Mutating a nanobody against a HigB family toxin

The target is a bacterial HigB family toxin from a type II toxin-antitoxin system.

Target sequence: MRIVARKILVDFSAQHPDAKGQLETWWHLVKRADWGSPQEVKNELPKASIVADNRVVFDICGGSYRLVVKFNYPYRMGYIRFIGTHGDYDKIDVTKV

Starting nanobody binder, numbered sequentially along the chain: EVKLVESGGGLVQPGGSLRLSCAASGGIGDVDIMGWYRQTPGKQRDLVADIYDSGEIDYGDSVKGRFTISRDNTKNTVYLQMNSLKPEDTAVYYCARILVVYRGGIVDDTYYWGQGTQVTVSS

Predicted complex (target, then binder):
Amino acid sequence: MRIVARKILVDFSAQHPDAKGQLETWWHLVKRADWGSPQEVKNELPKASIVADNRVVFDICGGSYRLVVKFNYPYRMGYIRFIGTHGDYDKIDVTKV
Amino acid sequence: EVKLVESGGGLVQPGGSLRLSCAASGGIGDVDIMGWYRQTPGKQRDLVADIYDSGEIDYGDSVKGRFTISRDNTKNTVYLQMNSLKPEDTAVYYCARILVVYRGGIVDDTYYWGQGTQVTVSS
Repeated sequence: MRIVARKILVDFSAQHPDAKGQLETWWHLVKRADWGSPQEVKNELPKASIVADNRVVFDICGGSYRLVVKFNYPYRMGYIRFIGTHGDYDKIDVTKV
Repeated sequence: EVKLVESGGGLVQPGGSLRLSCAASGGIGDVDIMGWYRQTPGKQRDLVADIYDSGEIDYGDSVKGRFTISRDNTKNTVYLQMNSLKPEDTAVYYCARILVVYRGGIVDDTYYWGQGTQVTVSS
């Protein structure tokens, strides 16, 4: 999968060093992945939450951070929509980001 | 305001080469991505190549090894060197700029497109 704006994760890791290792692991996994459907994402990452409109929520650092990605499965594309703390995530509508 | 100025398209024989350029002005983002997409009639725009302001590069699978993207940050200009051109590379090529703003955890990306330039590979 191609992740658009990956630099946002690099910048987030600089401000949240505890997240760096898991975000790098997540990115390497997704970069090599060839997911054609939400079920394939869930099969590889069972803790991921599938949300409406092709959005997936990933828990980072045991859920201390949330990463929301909108996928275009036919084109193997991922668009980062949100990266922030659990508390910041609770304030958003995940279907609208 | 964001402006994109493209140049360099045309007609070329198979195995030939072309160089595209795109100069950007205006706009600010936390991430700034520039590159090219291409479109044939009745299809969606496909990634050809893009380059981040950090220097990270992505290529479309069909152009890897044949096309090279580069960026001159002093002129805010990107170049696409297209070598070993094939009839399948015939398309309208659009310069693209993606400005990404990160605010309060939310990532907001805006796509800007050039007018497009025709590339035709034909004997």

Every structure and binding effect here is inferred by computation, not measured.

How does the binder variant with G105F and V107I fare against the target compared with the starting design?

Prediction: It fares worse, so the starting design remains the running best. In that design, both CDR3 residues hydrogen-bond through their backbones, G105 to target I83 and V107 to target R81, and V107 also rests against target I80 and R81. Larger side chains may disturb this close pairing, but the variant cannot be placed reliably, and neither mutation can be singled out.

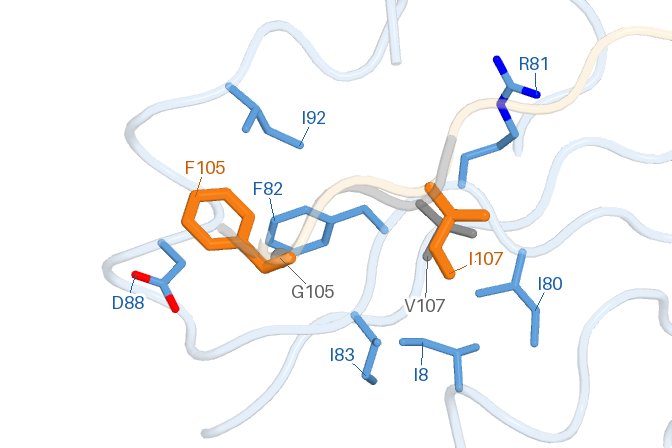
G105F and V107I near target I8, I80, R81, F82 and I83, with old side chains gray, new ones orange and target residues blue. Here and below, any dashes link polar atoms that lie close in one sampled model; only those that persist from model to model count as bonds in the text.

Do I106L and Y111A together weaken the interaction between binder and target?

Prediction: Yes, they weaken it, and both are dropped. In CDR3, I106 lies against target I92 and V97, while Y111 only grazes target V4 and Y79. Leucine branches differently and alanine removes a ring, so either could loosen the hydrophobic fit, though the new contacts are uncertain.

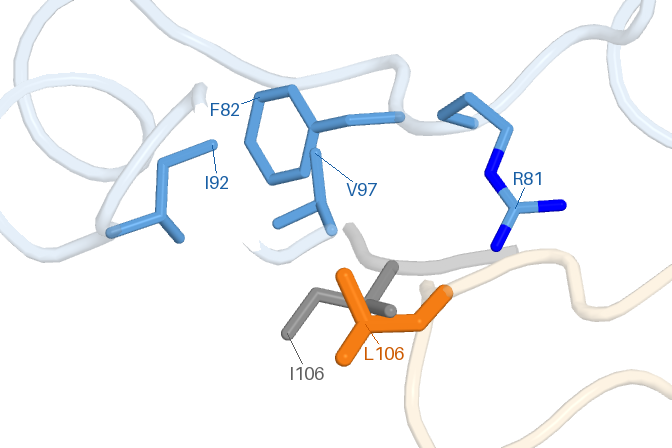
I106L with target R81, F82, I92 and V97.

Does the variant with G105P and V107W enhance binding to the target?

Prediction: No, it greatly reduces binding, and no dependable arrangement emerges. Proline restricts the backbone and lacks an amide hydrogen, while tryptophan is much bulkier than valine. Either could spoil the backbone pairing of CDR3 with target R81 and I83.

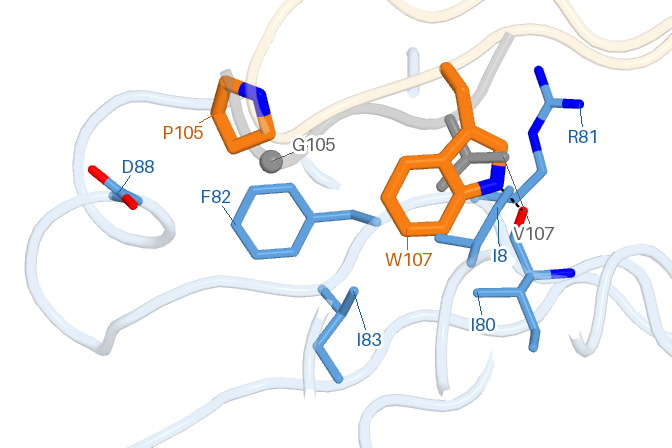
G105P and V107W with target I8, I80, R81, F82 and I83.

Would the S54E variant be a stronger or a weaker candidate for binding?

Prediction: Weaker, it seems. S54, in CDR2, has no lasting contact with the target, and the position of the new glutamate is unresolved. The contacts do not explain this loss.

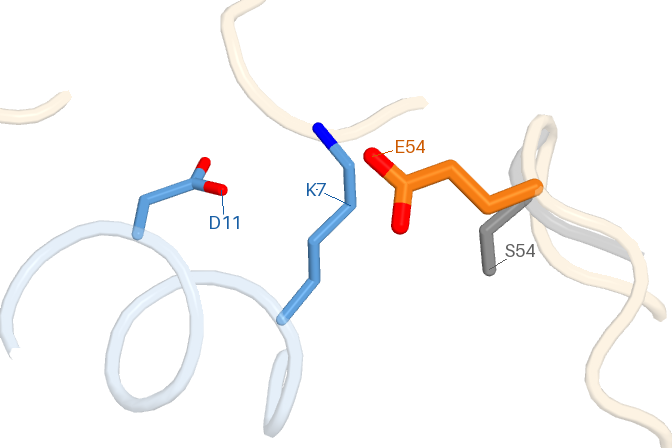
S54E laid onto the earlier design's pose, with target K7 and D11.

What does E56Y do to the strength of the complex?

Prediction: It weakens the complex considerably, and the starting design stays. The mutation trades a negative charge in CDR2 for an aromatic ring. Since E56 has no consistent partner in this design and the tyrosine cannot be located with confidence, the cause remains open.

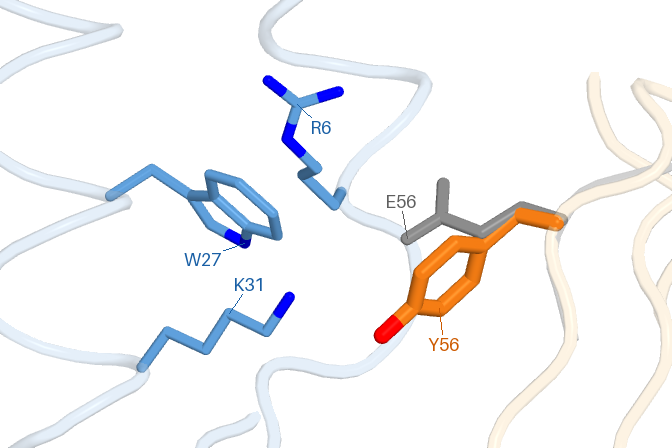
E56Y laid onto the earlier design's pose, with target R6, W27 and K31.

How does G105A on its own compare with the running best?

Prediction: It fares worse. Binder G105 bonds backbone to backbone with target I83, and alanine adds only a methyl group. The variant's geometry is uncertain, but a penalty for so small an addition suggests tight space or a backbone shape that favors glycine.

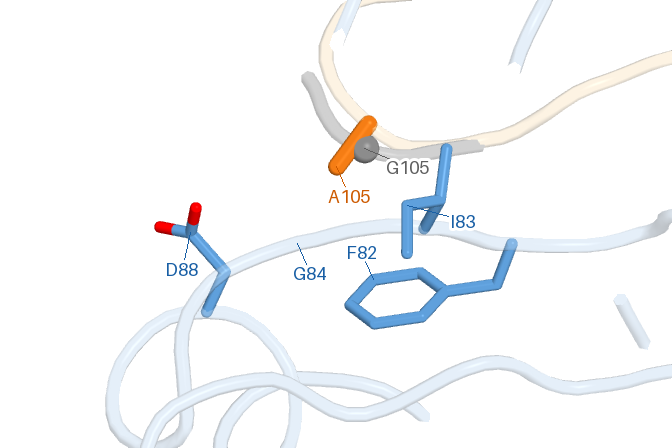
G105A with target F82, I83, G84 and D88.

Does Y102I weaken the interaction with the target?

Prediction: Yes, it does. Y102 in CDR3 leans on target I8 and I83 and hydrogen-bonds to the backbone of the latter. Isoleucine is hydrophobic but has neither the ring's reach nor its hydroxyl, which may account for the loss, although its own contacts are unclear.

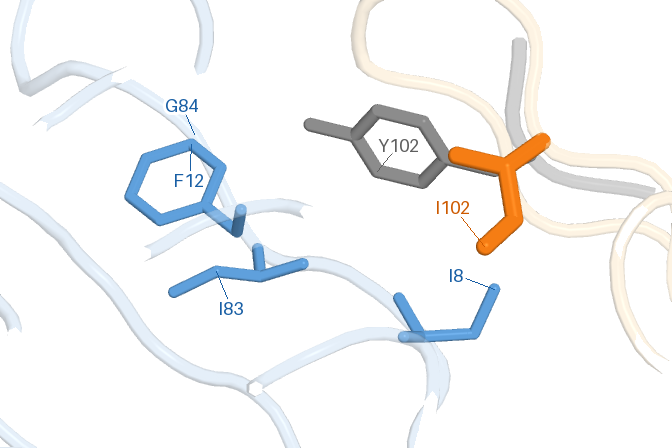
Y102I laid onto the earlier design's pose, with target I8, F12, I83 and G84.

Does the Y111F variant enhance binding?

Prediction: No, it reduces binding. Only the hydroxyl of binder Y111 is removed, which hints that this group matters. The tyrosine's faint contact with target V4 and Y79 does not show why, and the variant yields no trustworthy structure for comparison.

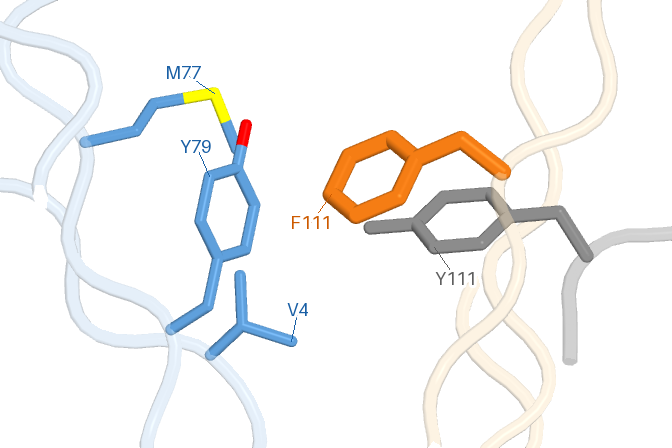
Y111F with target V4, M77 and Y79.

Would D58Q make the binder a stronger or a weaker candidate?

Prediction: Much weaker, it seems. D58 in CDR2 sits against target R2 and forms a salt bridge with it. Glutamine can hydrogen-bond but is neutral, so losing the charge pair is a likely cause, even though the variant's placement is unsettled.

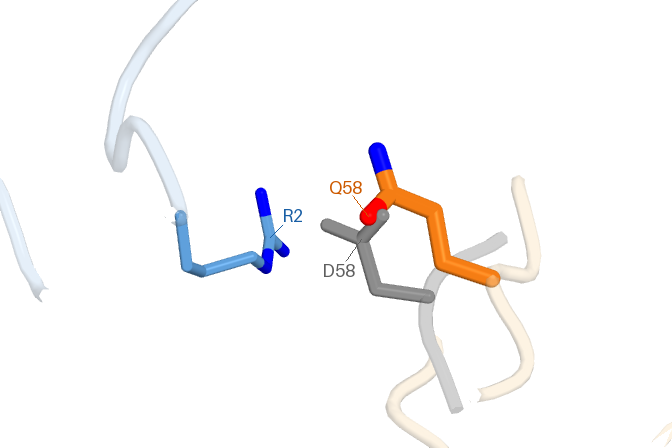
D58Q with target R2.

What does G105W do to the strength of the complex?

Prediction: It weakens it, leaving the binding geometry in doubt. The largest side chain now occupies the spot where the binder's backbone meets target I83. Every variant replacing this glycine has lost ground, consistent with a position best left without a side chain.

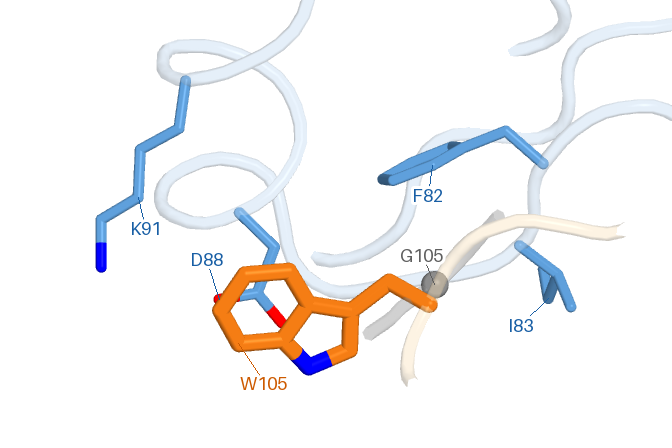
G105W with target F82, I83, D88 and K91.

How does the Y52F variant fare compared with the running best?

Prediction: It fares worse. Y52 in CDR2 touches target A5 and hydrogen-bonds to its backbone. Phenylalanine keeps the ring but has no hydroxyl. Its contacts cannot be established, but the result suggests that a polar group is useful beside this stretch of target backbone.

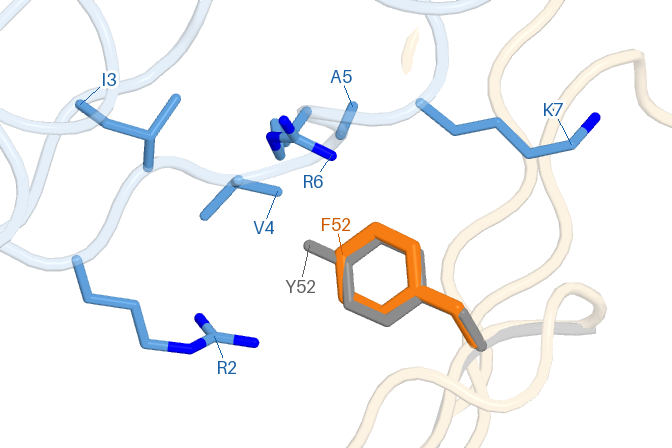
Y52F laid onto the earlier design's pose, with target R2 through K7.

Does Y111L weaken the interaction between binder and target?

Prediction: Yes, it weakens it. Leucine might seem suited to target V4 and Y79, which binder Y111 just brushes, yet the variant finds no convincing fit. Hydrophobic character alone apparently does not replace what the tyrosine provides.

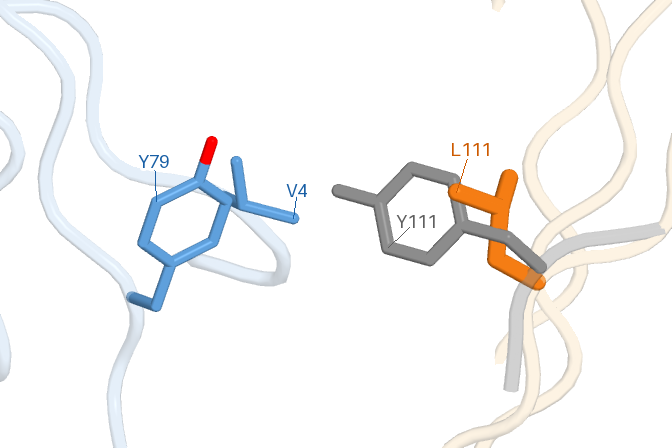
Y111L laid onto the earlier design's pose, with target V4 and Y79.

Does combining E56D with Y102R enhance binding?

Prediction: No, it reduces binding sharply. E56D shortens a CDR2 side chain with no regular partner, while Y102R puts a positive charge where the binder meets the hydrophobic target residues I8 and I83. The arginine looks the more disruptive, but the mutations come together and their new contacts are unknown.

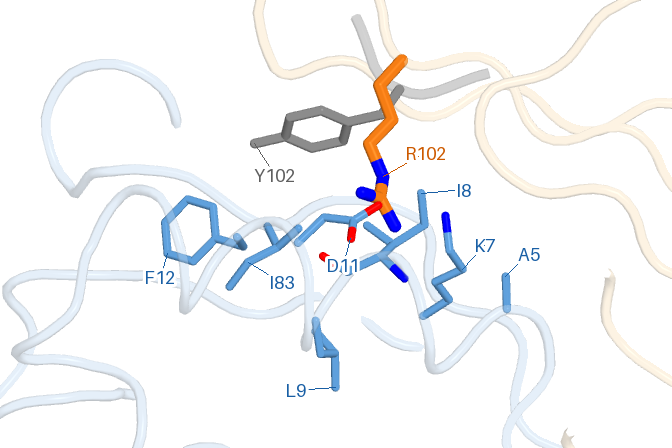
Y102R laid onto the earlier design's pose, with target K7, I8, D11, F12 and I83.

Would the D109G variant be a stronger or a weaker candidate?

Prediction: Far weaker, it seems. D109 in CDR3 forms a salt bridge with target R81, which glycine cannot do. Glycine may also make the loop floppier, and without a reliable model of the variant the two effects cannot be separated.

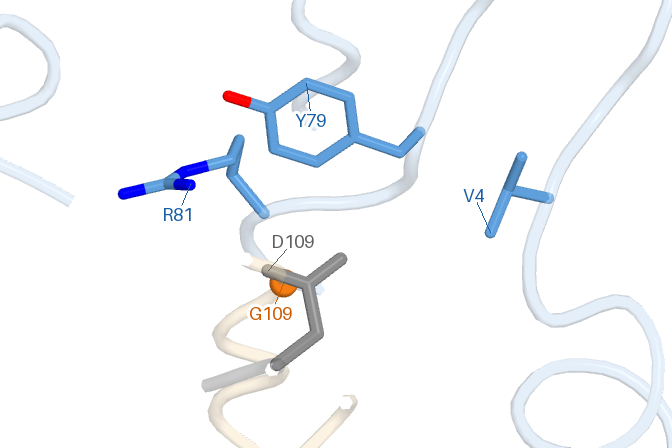
D109G with target V4, Y79 and R81.

What do D53T and V107I do to the strength of the complex?

Prediction: They weaken it greatly, and the binder's placement becomes uncertain. D53 in CDR2 has no persistent contact, whereas binder V107 lies along target I80 and R81, where an extra carbon might crowd the backbone pairing. Both variants containing V107I lose, but neither tests it alone.

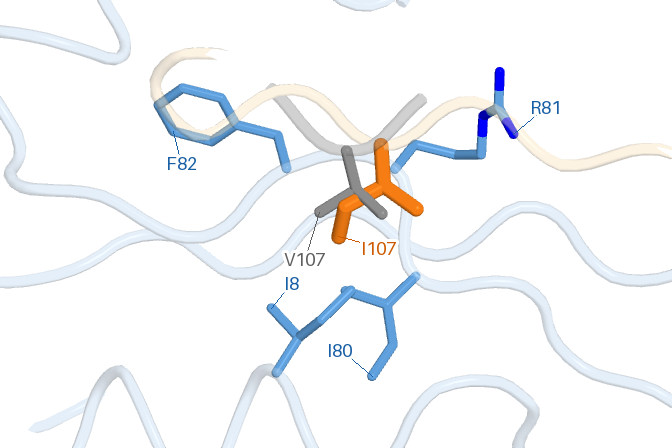
V107I with target I8, I80, R81 and F82.

How does the S54Y variant fare against the target?

Prediction: It fares worse than the running best. Binder S54 has no stable contact to lose, and the tyrosine's position is undetermined, so the contacts offer no explanation. Since glutamate also loses here, a small side chain may simply suit this part of CDR2.

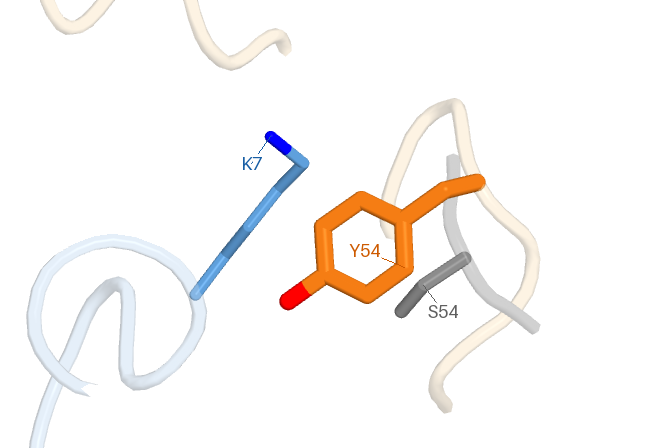
S54Y with target K7.

Does Y111V weaken the interaction?

Prediction: Yes, severely, and the running best is still the starting design. The variant has no well-defined bound arrangement, and the light contact of binder Y111 with target V4 and Y79 hardly explains so large a loss. With phenylalanine and leucine also losing, the whole tyrosine may help support the shape of CDR3.

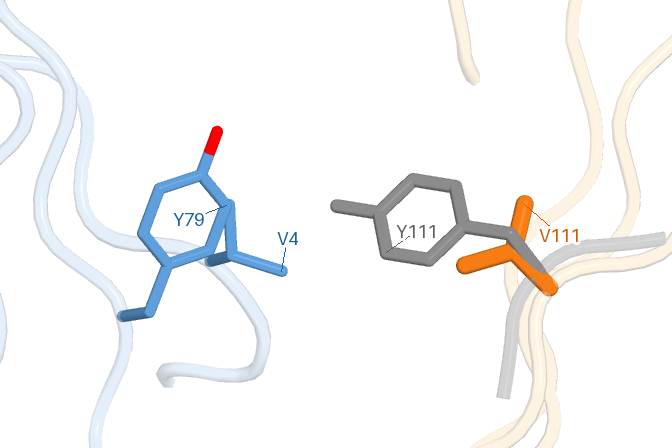
Y111V laid onto the earlier design's pose, with target V4 and Y79.

Does the Y52E variant enhance binding to the target?

Prediction: Yes, it enhances binding greatly and becomes the running best. Like the tyrosine, the glutamate lies against target A5, but it hydrogen-bonds to the backbone of target R6 and K7 instead of that of A5. Those residues begin a helix, where exposed backbone amides generally welcome a carboxylate. That would also fit the loss with phenylalanine, whose side chain offers no such bonding.

Elsewhere in the binder, E56 now meets target R6 in a salt bridge, and D58 gains one with target K31. In exchange, binder V31 loses contact with target I8, binder V100 with target A5, and binder Y102 gives up its hydrogen bond to target I83. The new polar network around CDR2 appears to outweigh these losses.

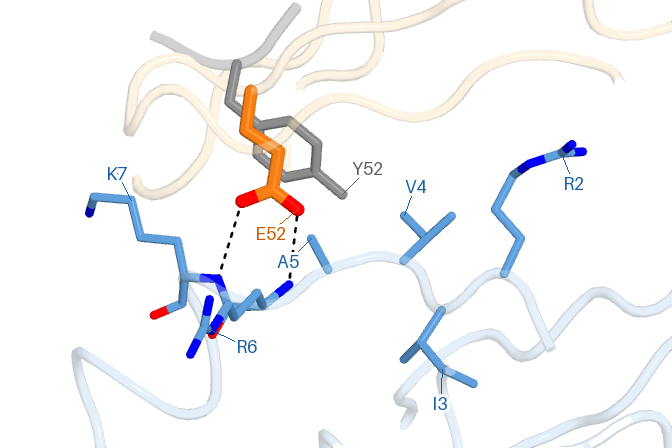
Y52E with target R2, I3, V4, A5, R6 and K7.

With Y52E in place, would adding I28S and E56Y give a stronger or a weaker candidate?

Prediction: Stronger, it seems, and both mutations are kept. Binder position 28, in CDR1, makes no sustained target contact before or after. At binder position 56, the glutamate rests against target R6 and W27 and forms salt bridges with target R6 and K31. Tyrosine gives up the bridges but stays against R6 and W27, whose flat groups can suit an aromatic ring. Meanwhile, binder Q44 gains a hydrogen bond to target N72, binder L47 reaches target M77, and binder E52 settles against target R6, while binder V100 parts from target I8.

Recall that E56Y alone does much worse in the starting design. Y52E may have brought position 56 to where a ring is useful, but I28S arrives at the same time, so neither new mutation can take the credit alone.

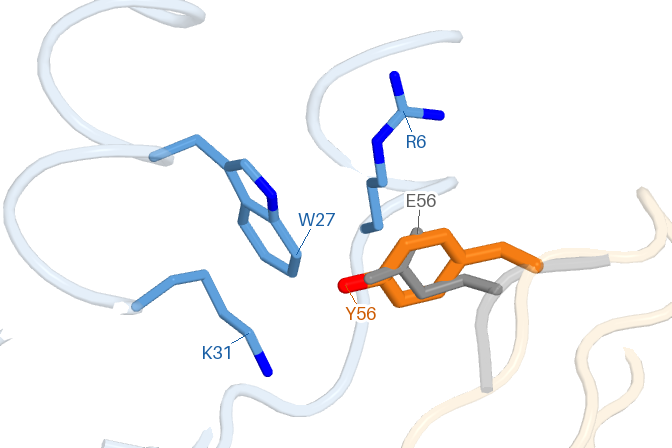
E56Y with target R6, W27 and K31.

The best design overall carries I28S, Y52E and E56Y. It is predicted to bind far better than the starting design, and its interface is modelled with confidence.

Final sequence: EVKLVESGGGLVQPGGSLRLSCAASGGSGDVDIMGWYRQTPGKQRDLVADIEDSGYIDYGDSVKGRFTISRDNTKNTVYLQMNSLKPEDTAVYYCARILVVYRGGIVDDTYYWGQGTQVTVSS

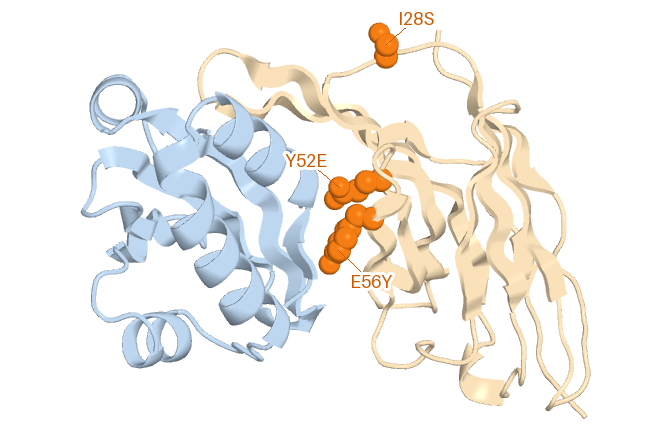
The whole final complex, with the target pale blue, the binder pale orange and the side chains changed by I28S, Y52E and E56Y as orange spheres.

So what does this target want from a binder? In CDR2, the predictions favor carefully placed acids: glutamate at 52 for the backbone of target R6 and K7, and aspartate at 58 for the charges of target R2 and K31. Tyrosine at 56 fits against target R6 and W27, though it is favored only in the company of Y52E and I28S. The framework lends support, with Q44 at target N72 and Y75, L47 at target R2 and M77, and D61 pairing with target R2.

In CDR3, the predictions favor keeping the original residues. G105 and V107 pair with the backbone of target I83 and R81, hydrophobic I106 lies among target F82, I92 and V97, and acidic D109 meets target R81. Binder Y102 supplies both a ring and a hydroxyl beside target I8 and D11.

The predictions argue against removing the binder's charge at 58 or 109, adding a side chain at 105, placing phenylalanine at 52, enlarging S54, or replacing the tyrosines at 102 and 111, even though the last of these makes little contact with the target.